The target is the endospore appendages core domain-containing protein from Bacillaceae.

Target sequence: MCVSQGISGNCCCCPPAQLFQEKICGNFGPNNSVVVWTAFDVDDYVQGTFEIFNSASSTGNAAILITGVQSSFTTATPPGFSRAFSARLPIAFQIGSPSNTSGTFCITLYKRIRA

Starting minibinder: SFEEIIRIFEKLRERGLPAKELLKLFRDFAKLNNPEGYRENMKEFLEKKDEELKEIFKDDPEAQEIIKEMKEELN

Predicted complex (target, then binder):
């Protein structure tokens, strides 16, 4: 099952072959509270990096909530600022924006292959 | 949506994570998101999802107390 996809040598000494990266980017708009991403099962992903940029033209702070098995937290990102957070065993990423507040987000997730 | 938030609670509850931390974080997130309207939004959530929250936390007296306290605070 694993790396039978035409692997040319003995060792697939590619660390990425044991960790698959998934990346999701998008926009968030004003007057919205949304679950941007959730894991299907609680340990589908071993690590995630959650990035948010609140546009400088925004009038309010963009709120985030990162939910994970080991720790969860929430914080705010002022207009014109970017913030990035790493979490182990992430489960969900939520963004909330008040009026006249918009920006972008990117989520980088790492999944381990399990036999 | 409220349904998606309930699913997150269910996933964390199944792993035995402290319900009071998640409930408090969701309240803090709602306040960060909408400082002027979070009380109404939280009140609506607790009312509309009362049955779901009772089922999720039916065997968790600590979480039930936190929900009770949050309802009293929002009145």

All structures and effects described here are computed predictions, not measurements.

The first step, F26→R + F29→L, is computed to be strongly unfavorable. On the binder's second helix, F26 only grazes target L65, but F29 lies across target strand residues A63, I64, L65, Q94, I95 and G96. Leucine may be too small to cover that patch, though the variant has no reliable placement and the arginine could also be responsible.

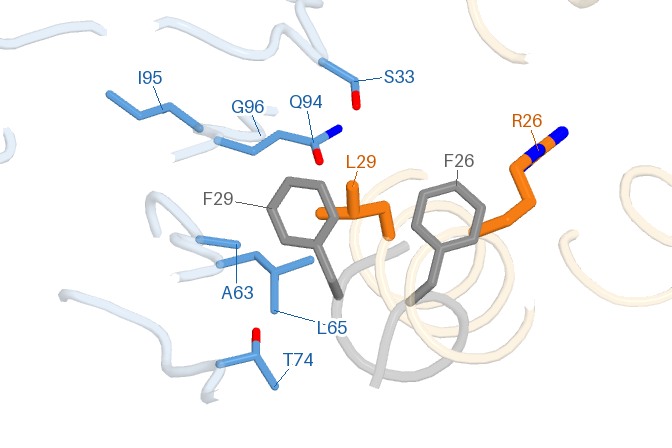
F26→R + F29→L near target A63, L65 and Q94, with old side chains gray, new ones orange and target residues blue. Each close-up shows one of several predicted models, with close polar atoms joined by dashes; only those that persist from model to model count as bonds in the text.

Made again from the starting design, K11→I + F29→L is expected to give a much weaker binder. K11, on the binder's first helix, donates a hydrogen bond to the backbone of target A39, which an isoleucine side chain cannot do. The complex is again uncertain, and suspicion falls on the shared swap at 29.

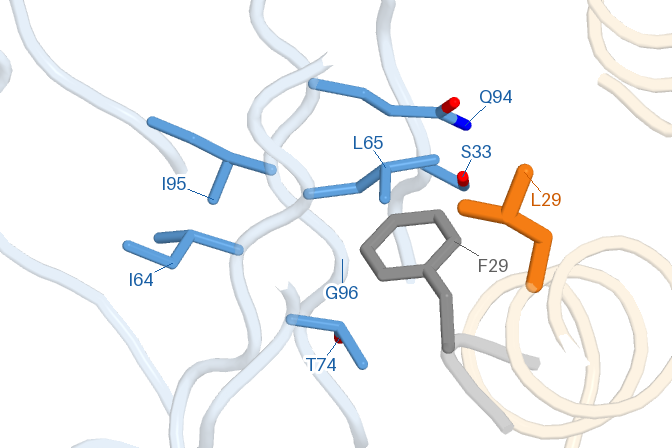
F29→L beside target I64, L65, Q94 and G96.

I8→Q + R15→M + F29→S is computed to be highly unfavorable. Binder I8 rests on target V35, T38 and A92, while R15 leans on target V42 and pairs with D43. The swaps make hydrophobic contact residues polar and remove a charge, but without a dependable pose their costs cannot be separated.

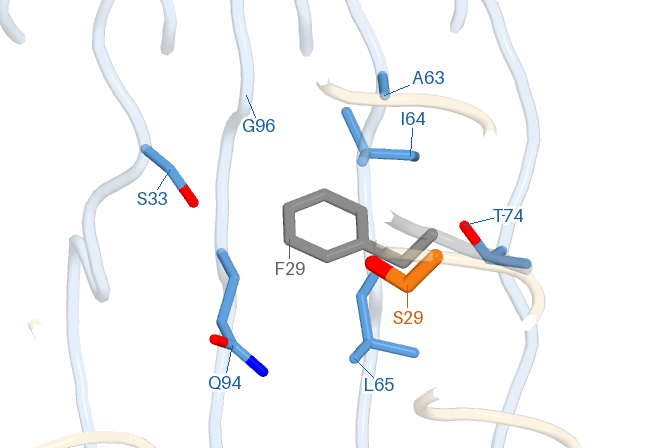
F29→S, overlaid on the earlier pose, with target A63, L65 and Q94.

With E4→L + R15→A + L17→F, a weaker binder is expected. Binder L4 keeps the contact with target V35, and A15 touches target V42 and V69 but cannot form the D43 salt bridge. In the binder's loop, F17 meets target S72 instead of V69. The lost charge pair or the shifted loop contact may outweigh a new hydrogen bond from binder K11 to target T38.

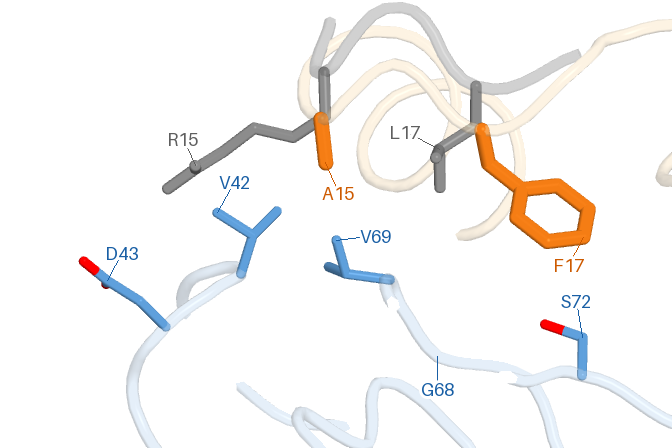
R15→A + L17→F with target V42, D43, V69 and S72.

The next step, E4→N + I8→V + F29→H, is computed to be very unfavorable. The binder can no longer be placed with confidence. Histidine keeps a ring at 29, but a smaller, more polar one that plausibly suits target I64 and L65 less well. The shorter side chains facing target V35 may contribute too.

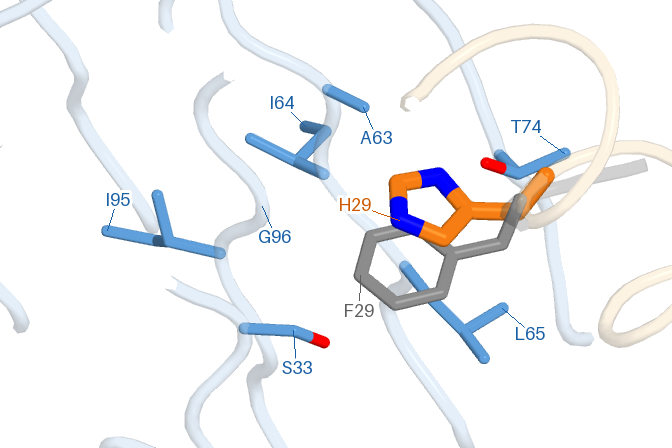
F29→H on the earlier pose, beside target I64, L65 and I95.

L17→M + F29→V is expected to make a far weaker binder. It alters the loop residue touching target V69 and puts a short, branched side chain at 29, leaving no trustworthy pose. Every replacement of F29 so far has ended this way, which suggests an anchoring role, although none is tested alone.

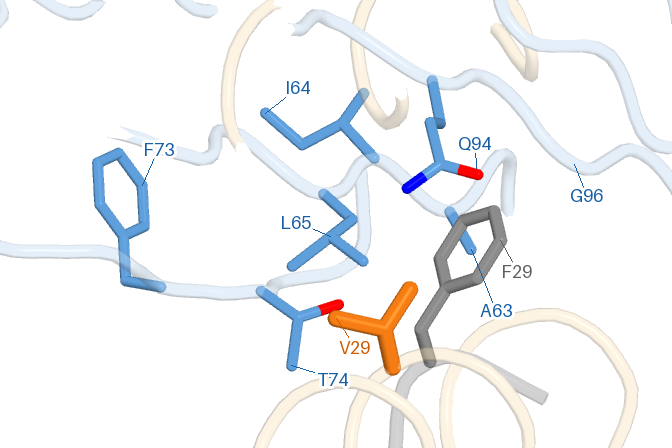
F29→V superimposed on the earlier pose, near target A63, L65 and F73.

K11→L + L22→F + N33→F is computed to be favorable and becomes the working design. Binder position 11 trades its hydrogen bond to target A39 for packing against V42. F22 reaches target L65 and T67, where leucine had no lasting contact. F33 gives up asparagine's hydrogen bond to the target S97 backbone but spreads over target S33, A63, G96 and S97. Binder R15 also switches its salt bridge from target D43 to D41. Broader nonpolar coverage probably explains the gain, but no single swap can claim it.

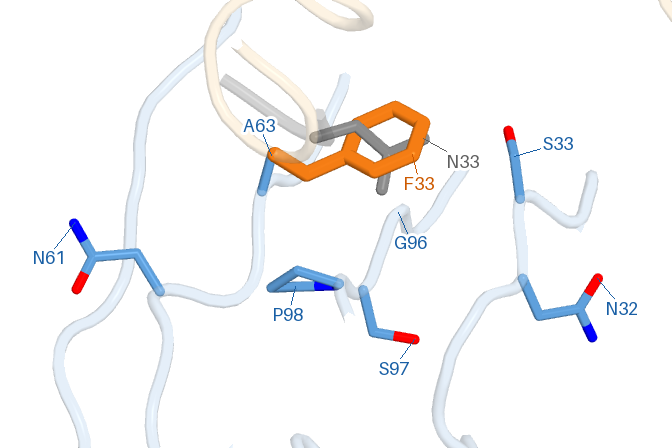
Binder N33→F among target S33, A63, G96 and S97.

On this new background, L11→D + R15→I is expected to yield a much weaker binder. Both original residues touch target V42, and R15 pairs with target D41. No clear pose emerges, but adding a negative charge and removing a positive one near an acidic target loop is a likely source of repulsion.

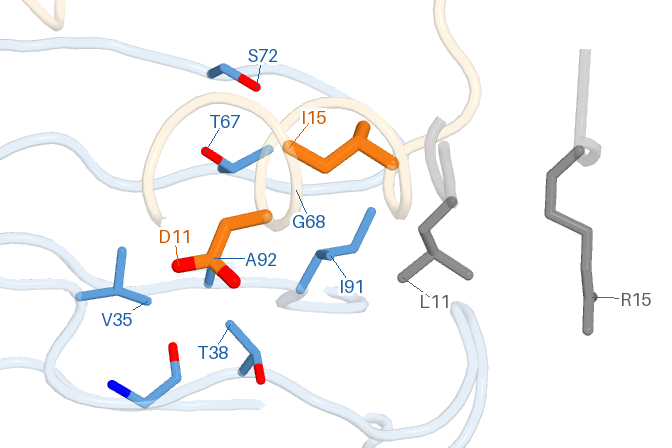
L11→D + R15→I laid over the earlier pose, with target T38, T67 and I91.

I8→M + L32→A is computed to be sharply unfavorable. Flexible methionine replaces the branched binder residue on target V35, T38 and A92, and alanine removes most of the side chain lying on target T74 and T75. The variant's placement is uncertain, so either change could be the cause.

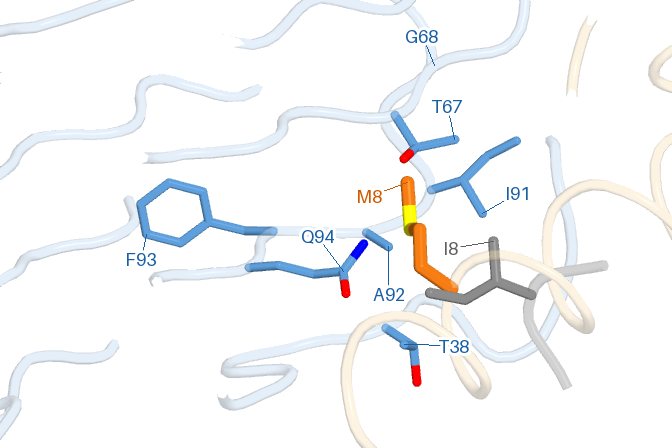
I8→M on the earlier pose, near target T38, I91 and A92.

For E4→H + F22→Y + L32→F, the expectation is a far weaker binder. Binder H4 still touches target V35, and Y22 keeps its packing while adding a hydrogen bond to target Q94. F32 extends beyond target T74 and T75 to A63 and A76, and binder F33 loses A63. The neighboring rings may compete for the same surface.

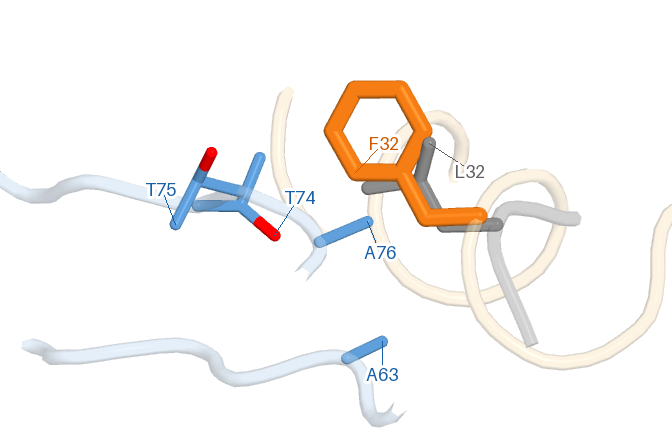
L32→F against target A63, T74, T75 and A76.

L17→F + L32→F is also computed to be strongly unfavorable. Where binder L17 sat against target V69, F17 merely brushes G68, V69 and S72. F32 again takes the wider footprint. Each swap has now appeared in two losing combinations, suggesting that extra bulk suits neither site, even when it touches more of the target.

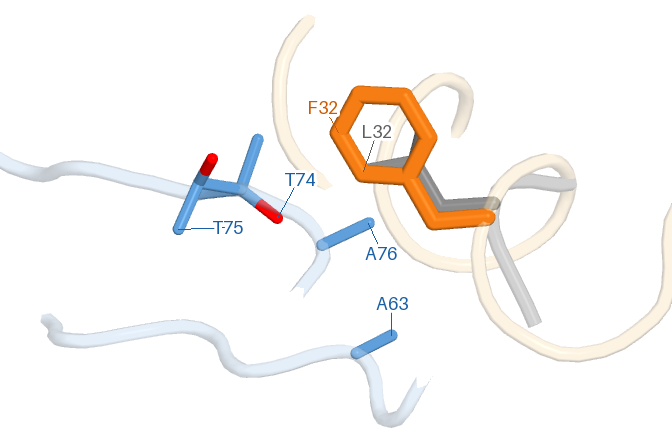
L32→F beside target A63 and T74 through A76.

E4→G + F26→Y is expected to give a stronger binder, and both swaps join the working design. G4 all but leaves target V35, and Y26 skims target L65 and Q94 much as phenylalanine did, so the local contacts explain little. Elsewhere, binder R7 gains a hydrogen bond to the target F40 backbone and R15 regains target D43. The first helix may settle better against that loop.

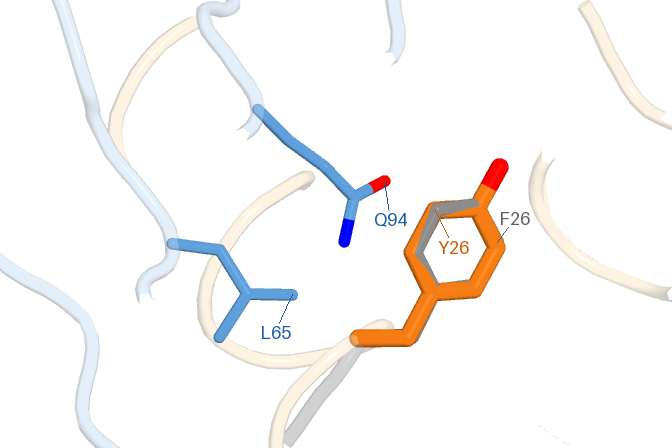
F26→Y next to target L65 and Q94.

The step L12→F + L32→V is computed to be heavily unfavorable. Binder F12 retains target T67 and adds I91, while V32 leaves target T74 and T75 for A63 and A76. Binder R15 loses its bridge to target D43. Valine's shorter reach and lower helix propensity may matter, as may the added bulk at 12.

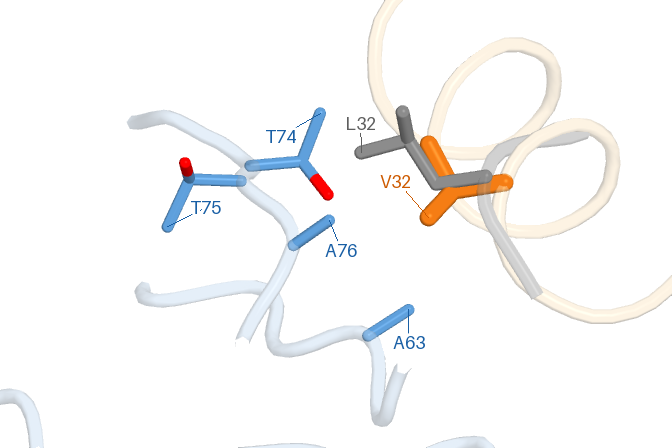
L32→V with target A63, T74, T75 and A76.

From L12→M + E14→K + L25→A, a weaker binder is expected. Binder position 12 loses target T67 and hardly reaches I91, and position 14 has no stable contact either way. A25 keeps target S72 but lacks leucine's hold on L65 and F73. Thinner packing is a reasonable explanation, along with the loss of binder R7's hydrogen bond.

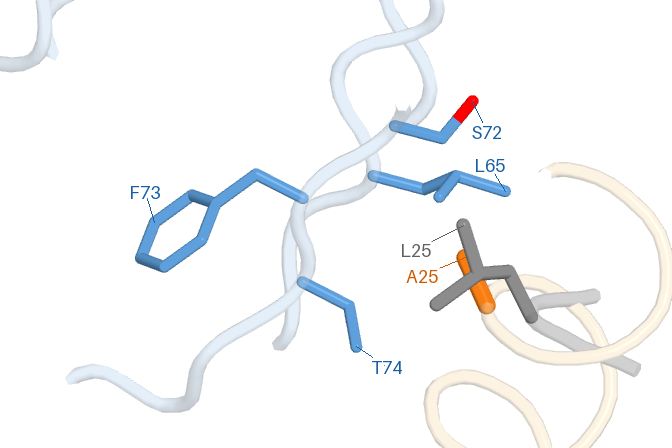
L25→A near target L65, S72 and F73.

E52→D + F57→L is computed to be favorable and is carried into the working design. Both positions lie on the binder's third helix, with no persistent target contact before or after. At the interface, binder F22 simply loses target T67. The contacts do not explain the gain, though an effect on the binder's own fold is possible.

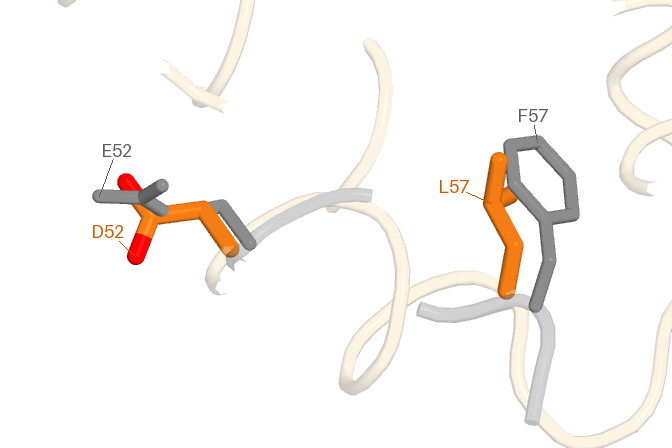
E52→D + F57→L, with no target residue near enough to show.

F29→M + L32→N is expected to produce a much weaker binder. M29 holds target A63, I64, L65 and Q94 but misses I95 and G96, and the asparagine at binder position 32 lets go of target T74 and T75. Binder Y26 and F33 also lose target L65 and A63, respectively, so the second helix appears to loosen beyond the swapped sites.

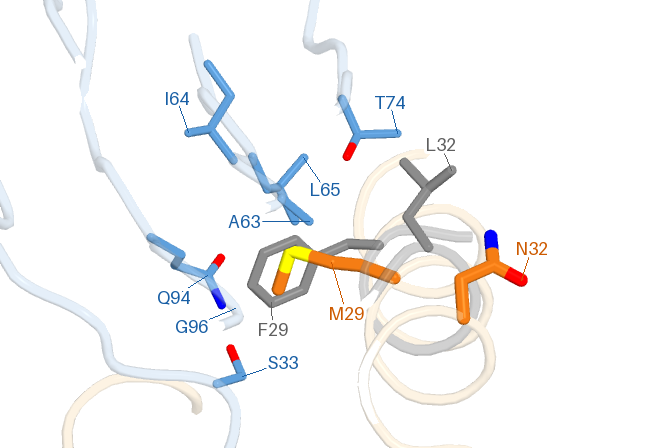
F29→M + L32→N with target A63, L65, T74 and G96.

L11→K + L25→A is computed to be unfavorable. Binder L11 now sits against target D41, V42 and I91, and lysine exchanges that packing for hydrogen bonds to the target A39 and F40 backbone. Binder R7 loses its own bond to F40, and A25 again gives up target L65 and F73. The new polar contacts apparently do not repay these losses.

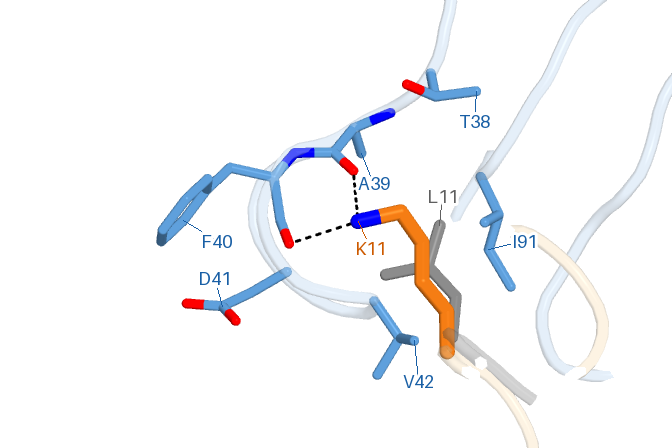
L11→K beside target A39, F40, V42 and I91.

With L11→M + E14→P + E21→Q, the design is expected to be a far weaker binder. M11 keeps leucine's partners and adds target A39, Q21 loses only a faint touch on target S72, and P14 removes a negative charge close to target D41. These changes hardly explain so large a drop. Proline may distort the first helix, which would fit binder I5 slipping off target V35.

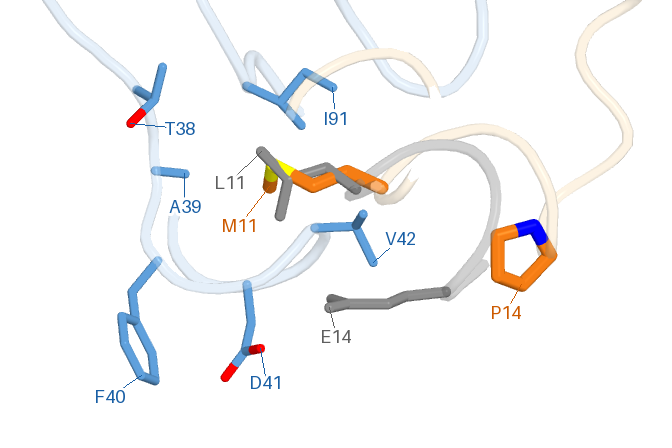
L11→M + E14→P near target A39, D41, V42 and I91.

G4→L + R7→S + L11→I is computed to be unfavorable. Binder L4 gains packing on target V35, but S7 does not reach the target F40 backbone, and I11 keeps target I91 while losing D41 and V42. A looser grip on that target loop seems to cost more than position 4 returns.

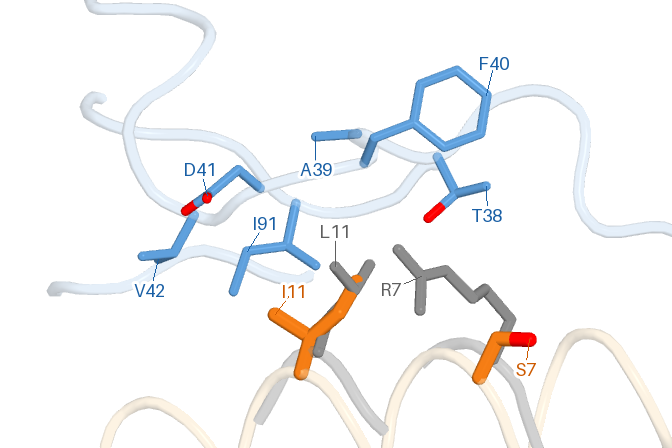
R7→S + L11→I with target F40, D41, V42 and I91.

The best design overall carries E4→G + K11→L + L22→F + F26→Y + N33→F + E52→D + F57→L. It has a confidently predicted interface and is expected to be a much stronger binder than the start.

Final sequence: SFEGIIRIFELLRERGLPAKEFLKLYRDFAKLFNPEGYRENMKEFLEKKDEDLKEILKDDPEAQEIIKEMKEELN

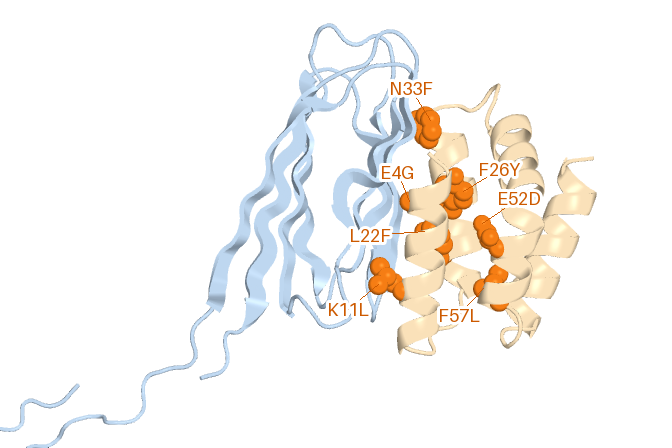
The final complex, with the target pale blue, the binder pale orange and side chains changed from the start as orange spheres.

The predictions favor a binder that covers the target's strands with large nonpolar side chains from its second helix. F29 is central, on target A63 to L65 and Q94 to G96, flanked by aromatic residues at binder positions 22, 26 and 33. Leucine is preferred at 25, against target L65 and F73, and at 32, against target T74 and T75. On the first helix, they favor I8 on target V35 and A92, L11 on target V42 and I91, and leucines at 12 and loop position 17. Arginines at binder positions 7 and 15 engage the target's F40 backbone and D43.

They argue against replacing binder F29, making 32 larger, smaller or polar, shortening 25, or enlarging 17 to phenylalanine. They also disfavor an acid at 11, proline in the first helix and loss of either arginine. Because every step combines swaps, these preferences are inferences, best supported at binder positions 29 and 32.